User: How does a small binder grip a helical surface where aromatic and aliphatic side chains lie among charged ones? The target is a bacterial bAvd-like domain-containing protein, and the binder is a 65-residue minibinder.

Target sequence: MKESPIFVKTFDLLKWVIGHTEKFPKTQRFFLAKRINDALFDFYELIGEAAKIKERQIVLLQQADVRLQRLKHYFRLALELRYVSFDQYTFLVKDAGEVGRLLGGWMKSLDNTRNHREGGSAGQR

Starting binder: SIKERAKRTYEFMKKRYSRSEIRRILRDLKDEIEVEKARGMDMEVLKRLKEYLESLAKEAGIKVD

Structure prediction before any mutation:
């Protein structure tokens, strides 16, 4: 259930982000815009892989979390360079925050599942 | 300019978001500033933008955490 909303919201965020980074100054577009777009594309791809590869889900989601943080850091740089406005930055922070909370819930659900399975060998809880 | 940017942003948020969403945005901004400050980044401009935005929200009766 939570995986489905995260994919929809991330795809919508991709559309929004690309629509803004394509408007960055031409000389900077291939530098900062690329870093921002790559972080979000990587995020989307990593959560897609996590949905398919059960054995690596937690590692892939942790890697996705790194990309989400990178997205936020570089978008803040775009704000400081005035490539985006403060209201555009708050929109990013809101949507990335929602995606991040969905990601956190997904990772937490895996911990709960692992704890149930590992009750006998890792130590009794 | 910072005050004017914050005012414009608050008007943008008011048109698009619920009061609870605005509170969440302000909380998310606070968290981002704290993370970057822990990394040693100078966050004074963003902090002031957030503070003015918070004051506008408070004037509208929105709780600020």

Expert: It has to cover nonpolar surface without burying charges that lack a partner. The target presents F86, Y89, T90, F91 and V93, with K72, R76, D87, K94 and R101 among the charges around them. The binder has three helices, and each step alters the best design so far, called the parent. All structures and binding outcomes here are computed predictions, with no experimental measurement behind them.

User: Compared with the starting design, does M41->W/L46->E improve predicted binding?

Expert: No, it declines sharply, and no reliable pose emerges. In the parent, L46 on helix 3 rests against target R76, F86 and Y89, while M41 in a loop only grazes R76. A carboxylate beside those rings is probably costly, though the bulky tryptophan may contribute.

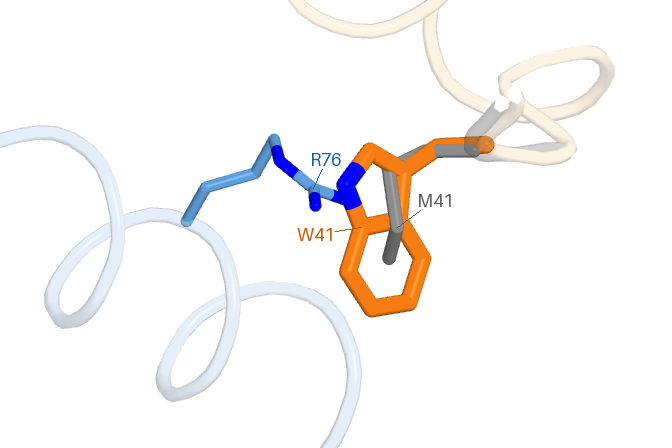
M41->W near target R76, with the variant overlaid on the parent's pose; old side chains are gray, new ones orange and target residues blue. In every panel, a dashed line is a polar contact in that particular model; some don't hold up in repeat predictions, and the text doesn't count them.

User: Is R39->E/L46->N predicted to bind more strongly?

Expert: No, it appears far weaker, with no dependable placement. The binder gives up R39, which hydrogen-bonds from helix 2 to target H73, and again trades a nonpolar leucine for a polar group. Either could be responsible.

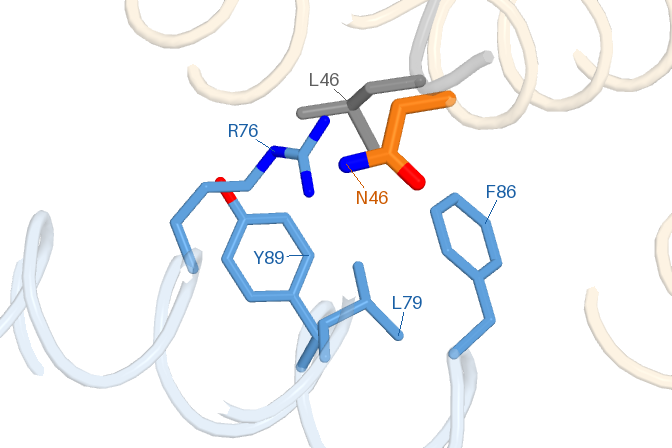
L46->N with target R76, L79, F86 and Y89.

User: Would V35->Q/E36->D be a stronger or a weaker candidate?

Expert: Stronger, the prediction suggests, so it becomes the parent. Both sit on helix 2. V35 has no steady contact, whereas Q35 brushes target Q69, K72 and H73. The shorter D36 keeps the salt bridge to target R76 but loses E36's hydrogen bond to H73, and binder M43 leaves R76. These contacts do not readily explain the gain.

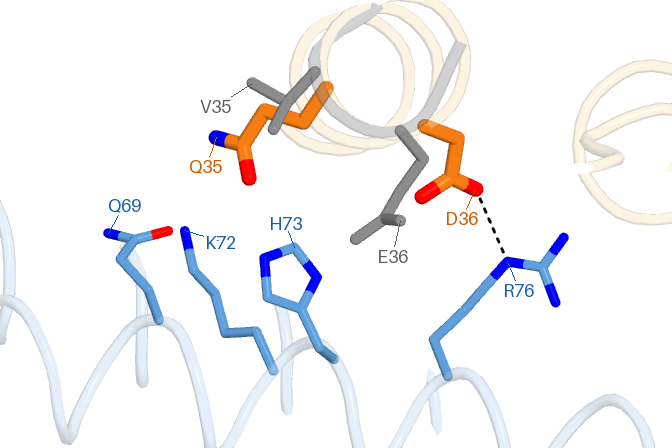
V35->Q/E36->D with target Q69, K72, H73 and R76.

User: Would R27->Q/R39->G bind less well than this new parent?

Expert: Yes, less well in the model. Position 27 has no steady contact either way, but glycine removes R39's hydrogen bond and packing with target H73, and may loosen helix 2. Binder E32, D36 and M43 gain contacts with target R76, apparently without compensating.

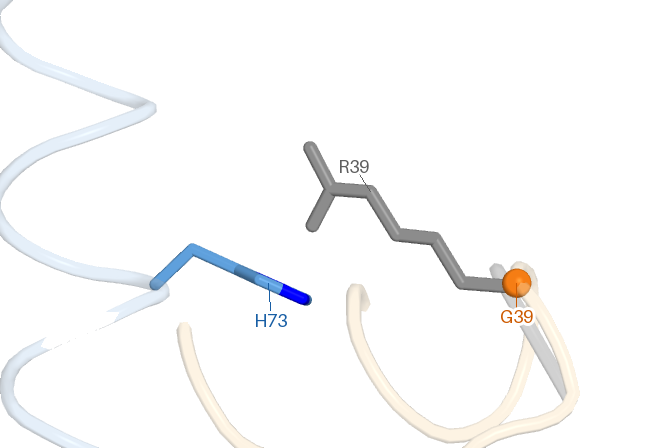
R39->G with target H73.

User: Does L46->Q/L49->Q improve on the parent?

Expert: No, predicted binding falls steeply and the pose becomes uncertain. In the parent, these helix 3 leucines cover target R76, Y89 and F86 between them. Amides are likely poor substitutes against aromatic rings, since burying them costs hydrogen bonds to water.

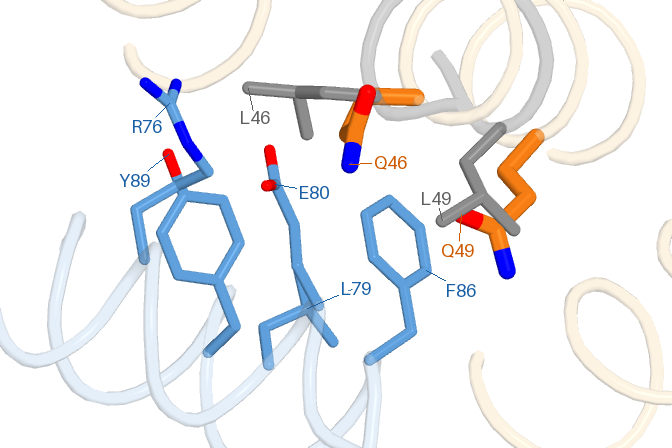
L46->Q/L49->Q with target R76, L79, E80, F86 and Y89.

User: Is A6->E/Q35->N expected to bind more strongly?

Expert: No, it appears much weaker and cannot be placed with confidence. Both original residues touch lightly: A6 on helix 1 at target F86, and Q35 at Q69, K72 and H73. A larger, charged group next to F86 is a plausible cause, but it is not tested alone.

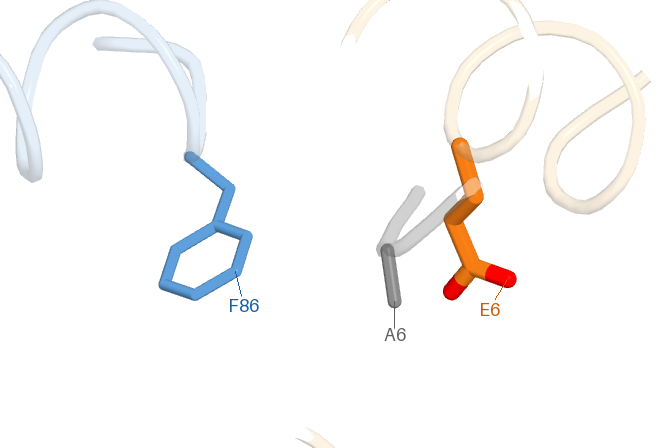
A6->E near target F86, with the variant overlaid on the parent's pose.

User: Would I25->Y/R39->T make a stronger or a weaker candidate?

Expert: Far weaker by prediction, with no trustworthy pose. I25 on helix 2 fits against target T90 and K94, where tyrosine may be too large. Threonine also lacks the reach that lets R39 meet target H73.

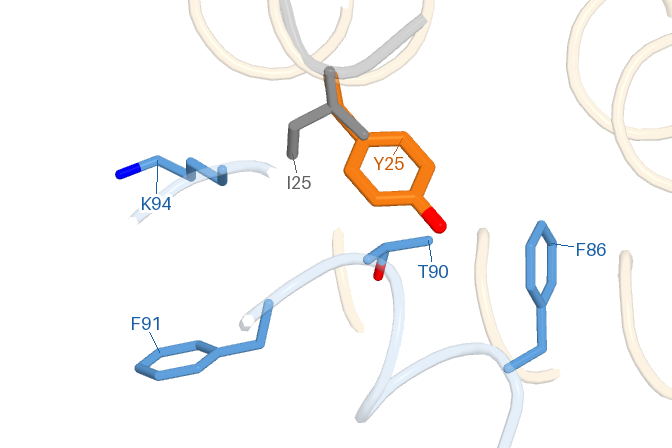
I25->Y with target F86, T90, F91 and K94, the variant overlaid on the parent's pose.

User: Would E21->N/L46->S bind less well?

Expert: Yes, much less well, and the model finds no settled arrangement. E21 on helix 2 lies against target K94, and serine cannot fill L46's space by target R76 and Y89. Every polar replacement at 46 fares badly, which suggests a need for nonpolar bulk, although each comes with another change.

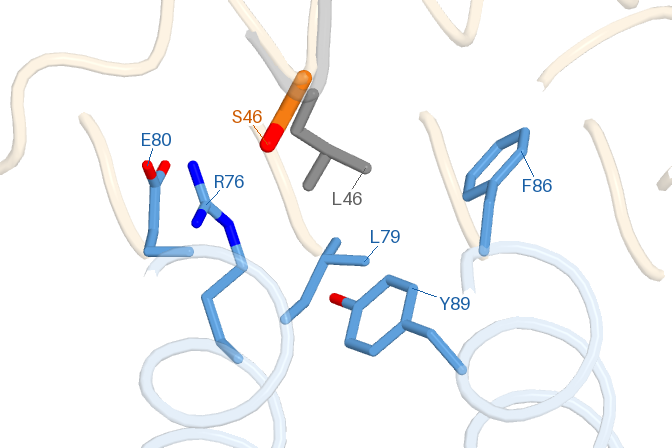
L46->S with target R76, L79, E80, F86 and Y89, the variant overlaid on the parent's pose.

User: Does E32->Q/Y52->F improve binding?

Expert: Yes, predicted binding improves greatly, and this becomes the parent. On helix 2, E32 forms a salt bridge with target K72 and touches V93; neutral Q32 leaves K72 and lies against Y89 and V93. On helix 3, Y52 has no steady contact, but F52 meets target F86 and D87. The pose shifts, bringing binder F12 and M13 onto target F91 and moving R5 away from the like charge of target R82. Shedding a charge and a hydroxyl plausibly lets the nonpolar faces close together, though neither change can take sole credit.

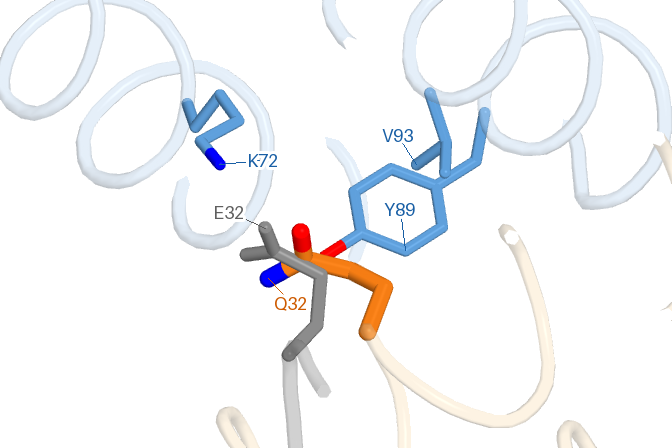
E32->Q with target K72, Y89 and V93.

User: Is L29->Y/R39->Y predicted to bind more strongly than that?

Expert: No, it appears far weaker, without a reliable pose. In this parent, L29 on helix 2 sits against target T90, and R39 makes a backbone hydrogen bond with target R76. A tyrosine at 29 may crowd the middle of the interface, though the effect of Y39 cannot be separated out.

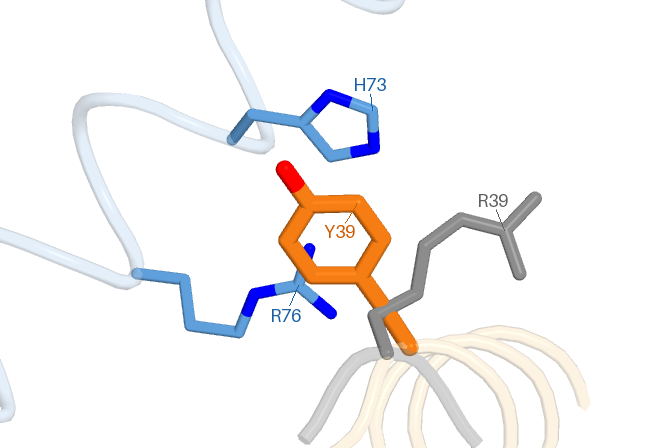
R39->Y with target H73 and R76.

User: Would L29->I/F52->M be stronger or weaker?

Expert: Much weaker, the model indicates. The pose moves, and I29 meets target F86, Y89 and V93 instead of T90. M52 keeps F86 but loses D87. Binder T9 gains a hydrogen bond to D87, yet F12 and M13 leave target F91, and Q32 leaves Y89. Both replacements are nonpolar, so shape seems to matter too.

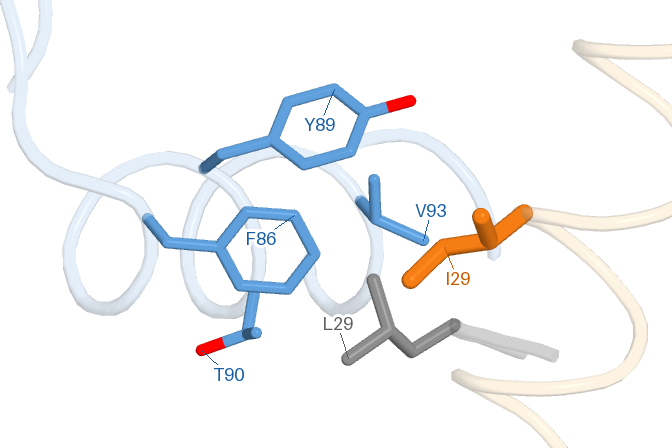
L29->I with target F86, Y89, T90 and V93.

User: Would F12->N/R48->M bind less well?

Expert: Yes, it is predicted to bind less well. On helix 3, M48 keeps R48's contact with target F86 and removes a positive charge near target R82, which looks helpful. On helix 1, however, N12 loses F12's contact with target F91, and that probably outweighs any relief.

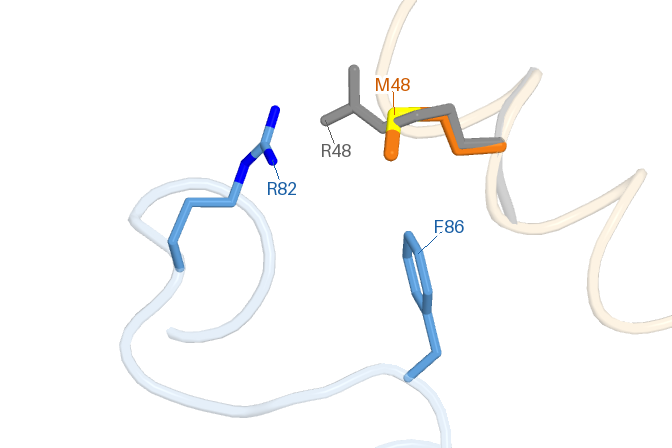
R48->M with target R82 and F86.

User: Does R5->W/R48->E improve binding?

Expert: No, computed binding declines sharply, leaving no credible pose. Tryptophan cannot replace the salt bridge from R5 on helix 1 to target D87. A glutamate at 48 might complement target R82, but it also puts a short, charged side chain where arginine's long stem lies on F86.

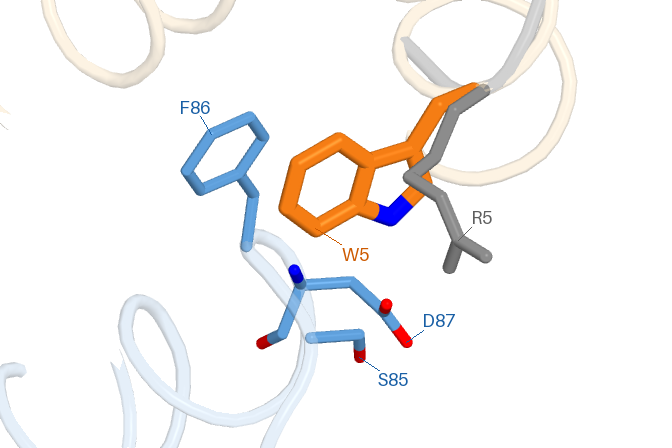
R5->W with target S85, F86 and D87, the variant overlaid on the parent's pose.

User: Is M13->L/F52->Y predicted to bind more strongly?

Expert: No, it appears far weaker. M13 rests on target F91, whereas L13 just grazes T90, and the restored Y52 again has no steady contact. The pose shifts: binder F12 leaves F91, Q32 leaves Y89, and R5 returns beside target R82. This partial reversal of the earlier shift suggests the hydroxyl is unwelcome, although L13 may share the blame.

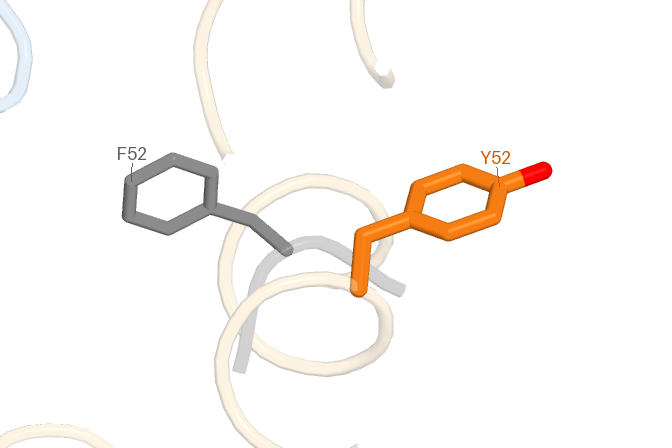
F52->Y, with the parent binder overlaid on the new pose and no target residue close enough to be drawn.

User: Would Y17->R/D28->E be a stronger or a weaker candidate?

Expert: A far weaker one in the prediction, with its placement unresolved. Y17, in a loop, lies against target K94, so arginine would bring like charges together. D28 on helix 2 forms a salt bridge with target R101, and lengthening it could disturb that geometry.

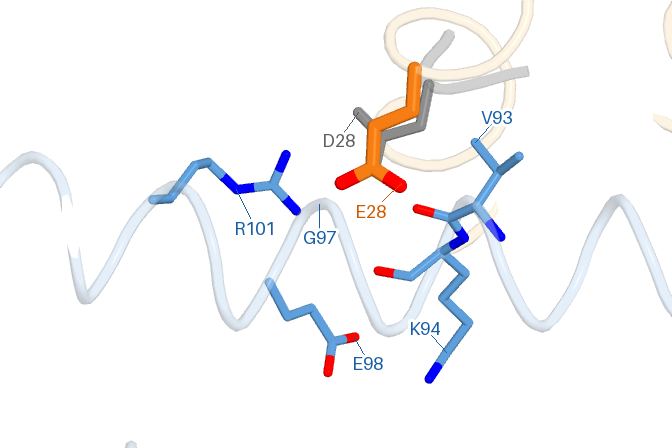
D28->E with target V93, K94, G97, E98 and R101, the variant overlaid on the parent's pose.

User: Would D28->E/L49->F bind less well?

Expert: Yes, far less well as modelled. E28 keeps the salt bridge to target R101, adds one to K72 and touches V93. F49 retains target F86 but trades Y89 for T90. As the pose shifts, binder M13 loses F91, L29 loses T90 and Q32 loses Y89. The larger side chains seem to displace the nonpolar fit, and the added salt bridge does not make up for it.

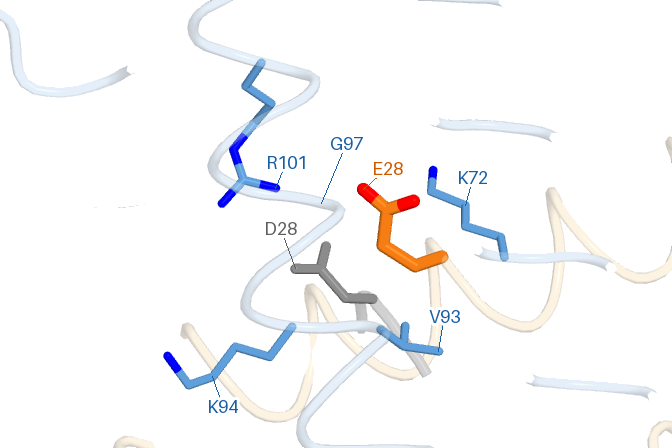
D28->E with target K72, V93, K94, G97 and R101.

User: Does F12->Y/M13->R improve binding?

Expert: No, predicted binding drops heavily, and no pose is convincing. Both parent residues cover target F91 from helix 1. Adding a hydroxyl and a charge probably makes that patch harder to shield from water.

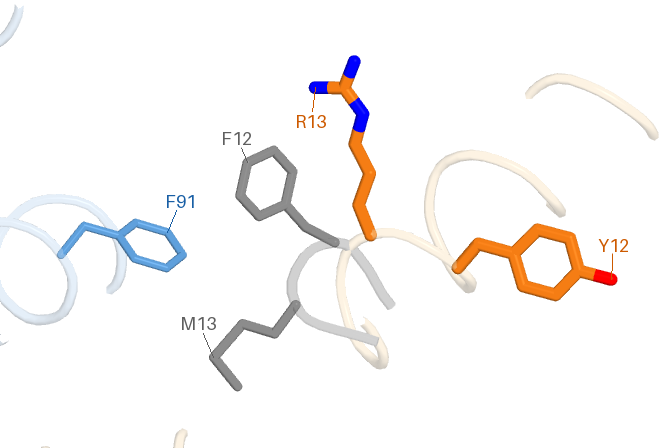
F12->Y/M13->R with target F91, the variant overlaid on the parent's pose.

User: Is I2->N/F52->M expected to bind more strongly?

Expert: No, it appears much weaker, with no firm placement. I2 on helix 1 and F52 both touch target F86, and F52 also meets D87. A polar amide and a flexible methionine likely enclose that ring less well.

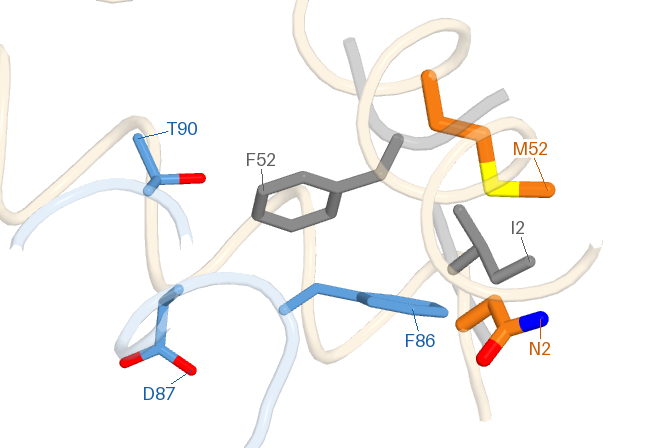
I2->N/F52->M with target F86, D87 and T90, the variant overlaid on the parent's pose.

User: Would M13->W/Q32->E be stronger or weaker?

Expert: Far weaker, according to the prediction, and the pose is undetermined. Tryptophan may be too bulky for M13's place on target F91, while glutamate restores a charge where Q32 lies against target Y89 and V93. Either could upset the fit.

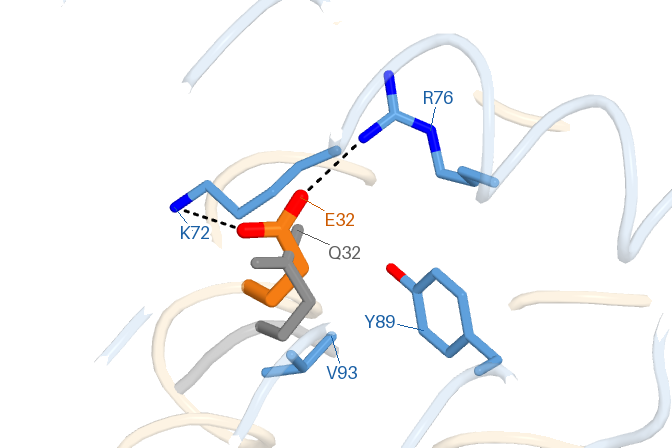
Q32->E with target K72, R76, Y89 and V93.

User: Which design is best overall?

Expert: The one carrying V35->Q/E36->D and E32->Q/Y52->F. Its predicted binding is far better than the start's, and its modelled interface is confident.

Final binder: SIKERAKRTYEFMKKRYSRSEIRRILRDLKDQIEQDKARGMDMEVLKRLKEFLESLAKEAGIKVD

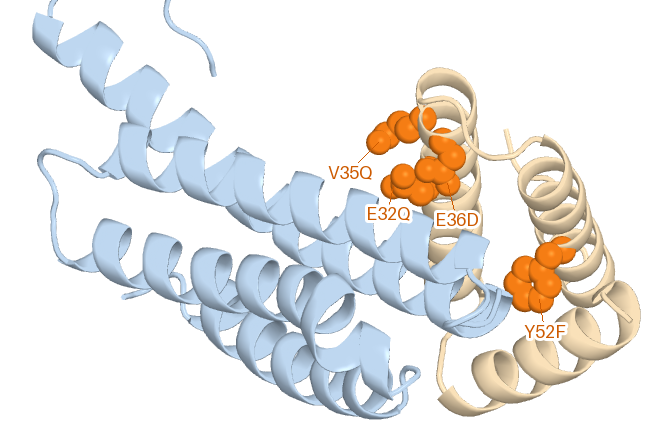
The whole final complex, with the target pale blue, the binder pale orange and side chains that differ from the start as orange spheres.

User: What does this target want from a binder?

Expert: The predictions favor a closely fitted, mostly nonpolar center, though paired changes make each position's role an inference. Binder I2, L49 and F52 surround target F86, while F12 and M13 cover F91. L29 meets T90, and a neutral Q32 lies over Y89 and V93. Leucine also looks preferable at 46, although it makes no steady target contact in the final pose.

Around that center, the models favor binder R5 paired with target D87, a short acidic D28 paired with R101, Y17 and I25 against K94, and D36 and R39 near R76, with D36 also hydrogen-bonding to Y89.

They disfavor charges or hydroxyls against the target's aromatic rings, polar replacements for the helix 3 leucines, and larger rings at binder positions 13, 25, 29 or 49. Above all, they favor keeping the contacts with target F86, Y89 and F91 together over gaining another salt bridge at their expense.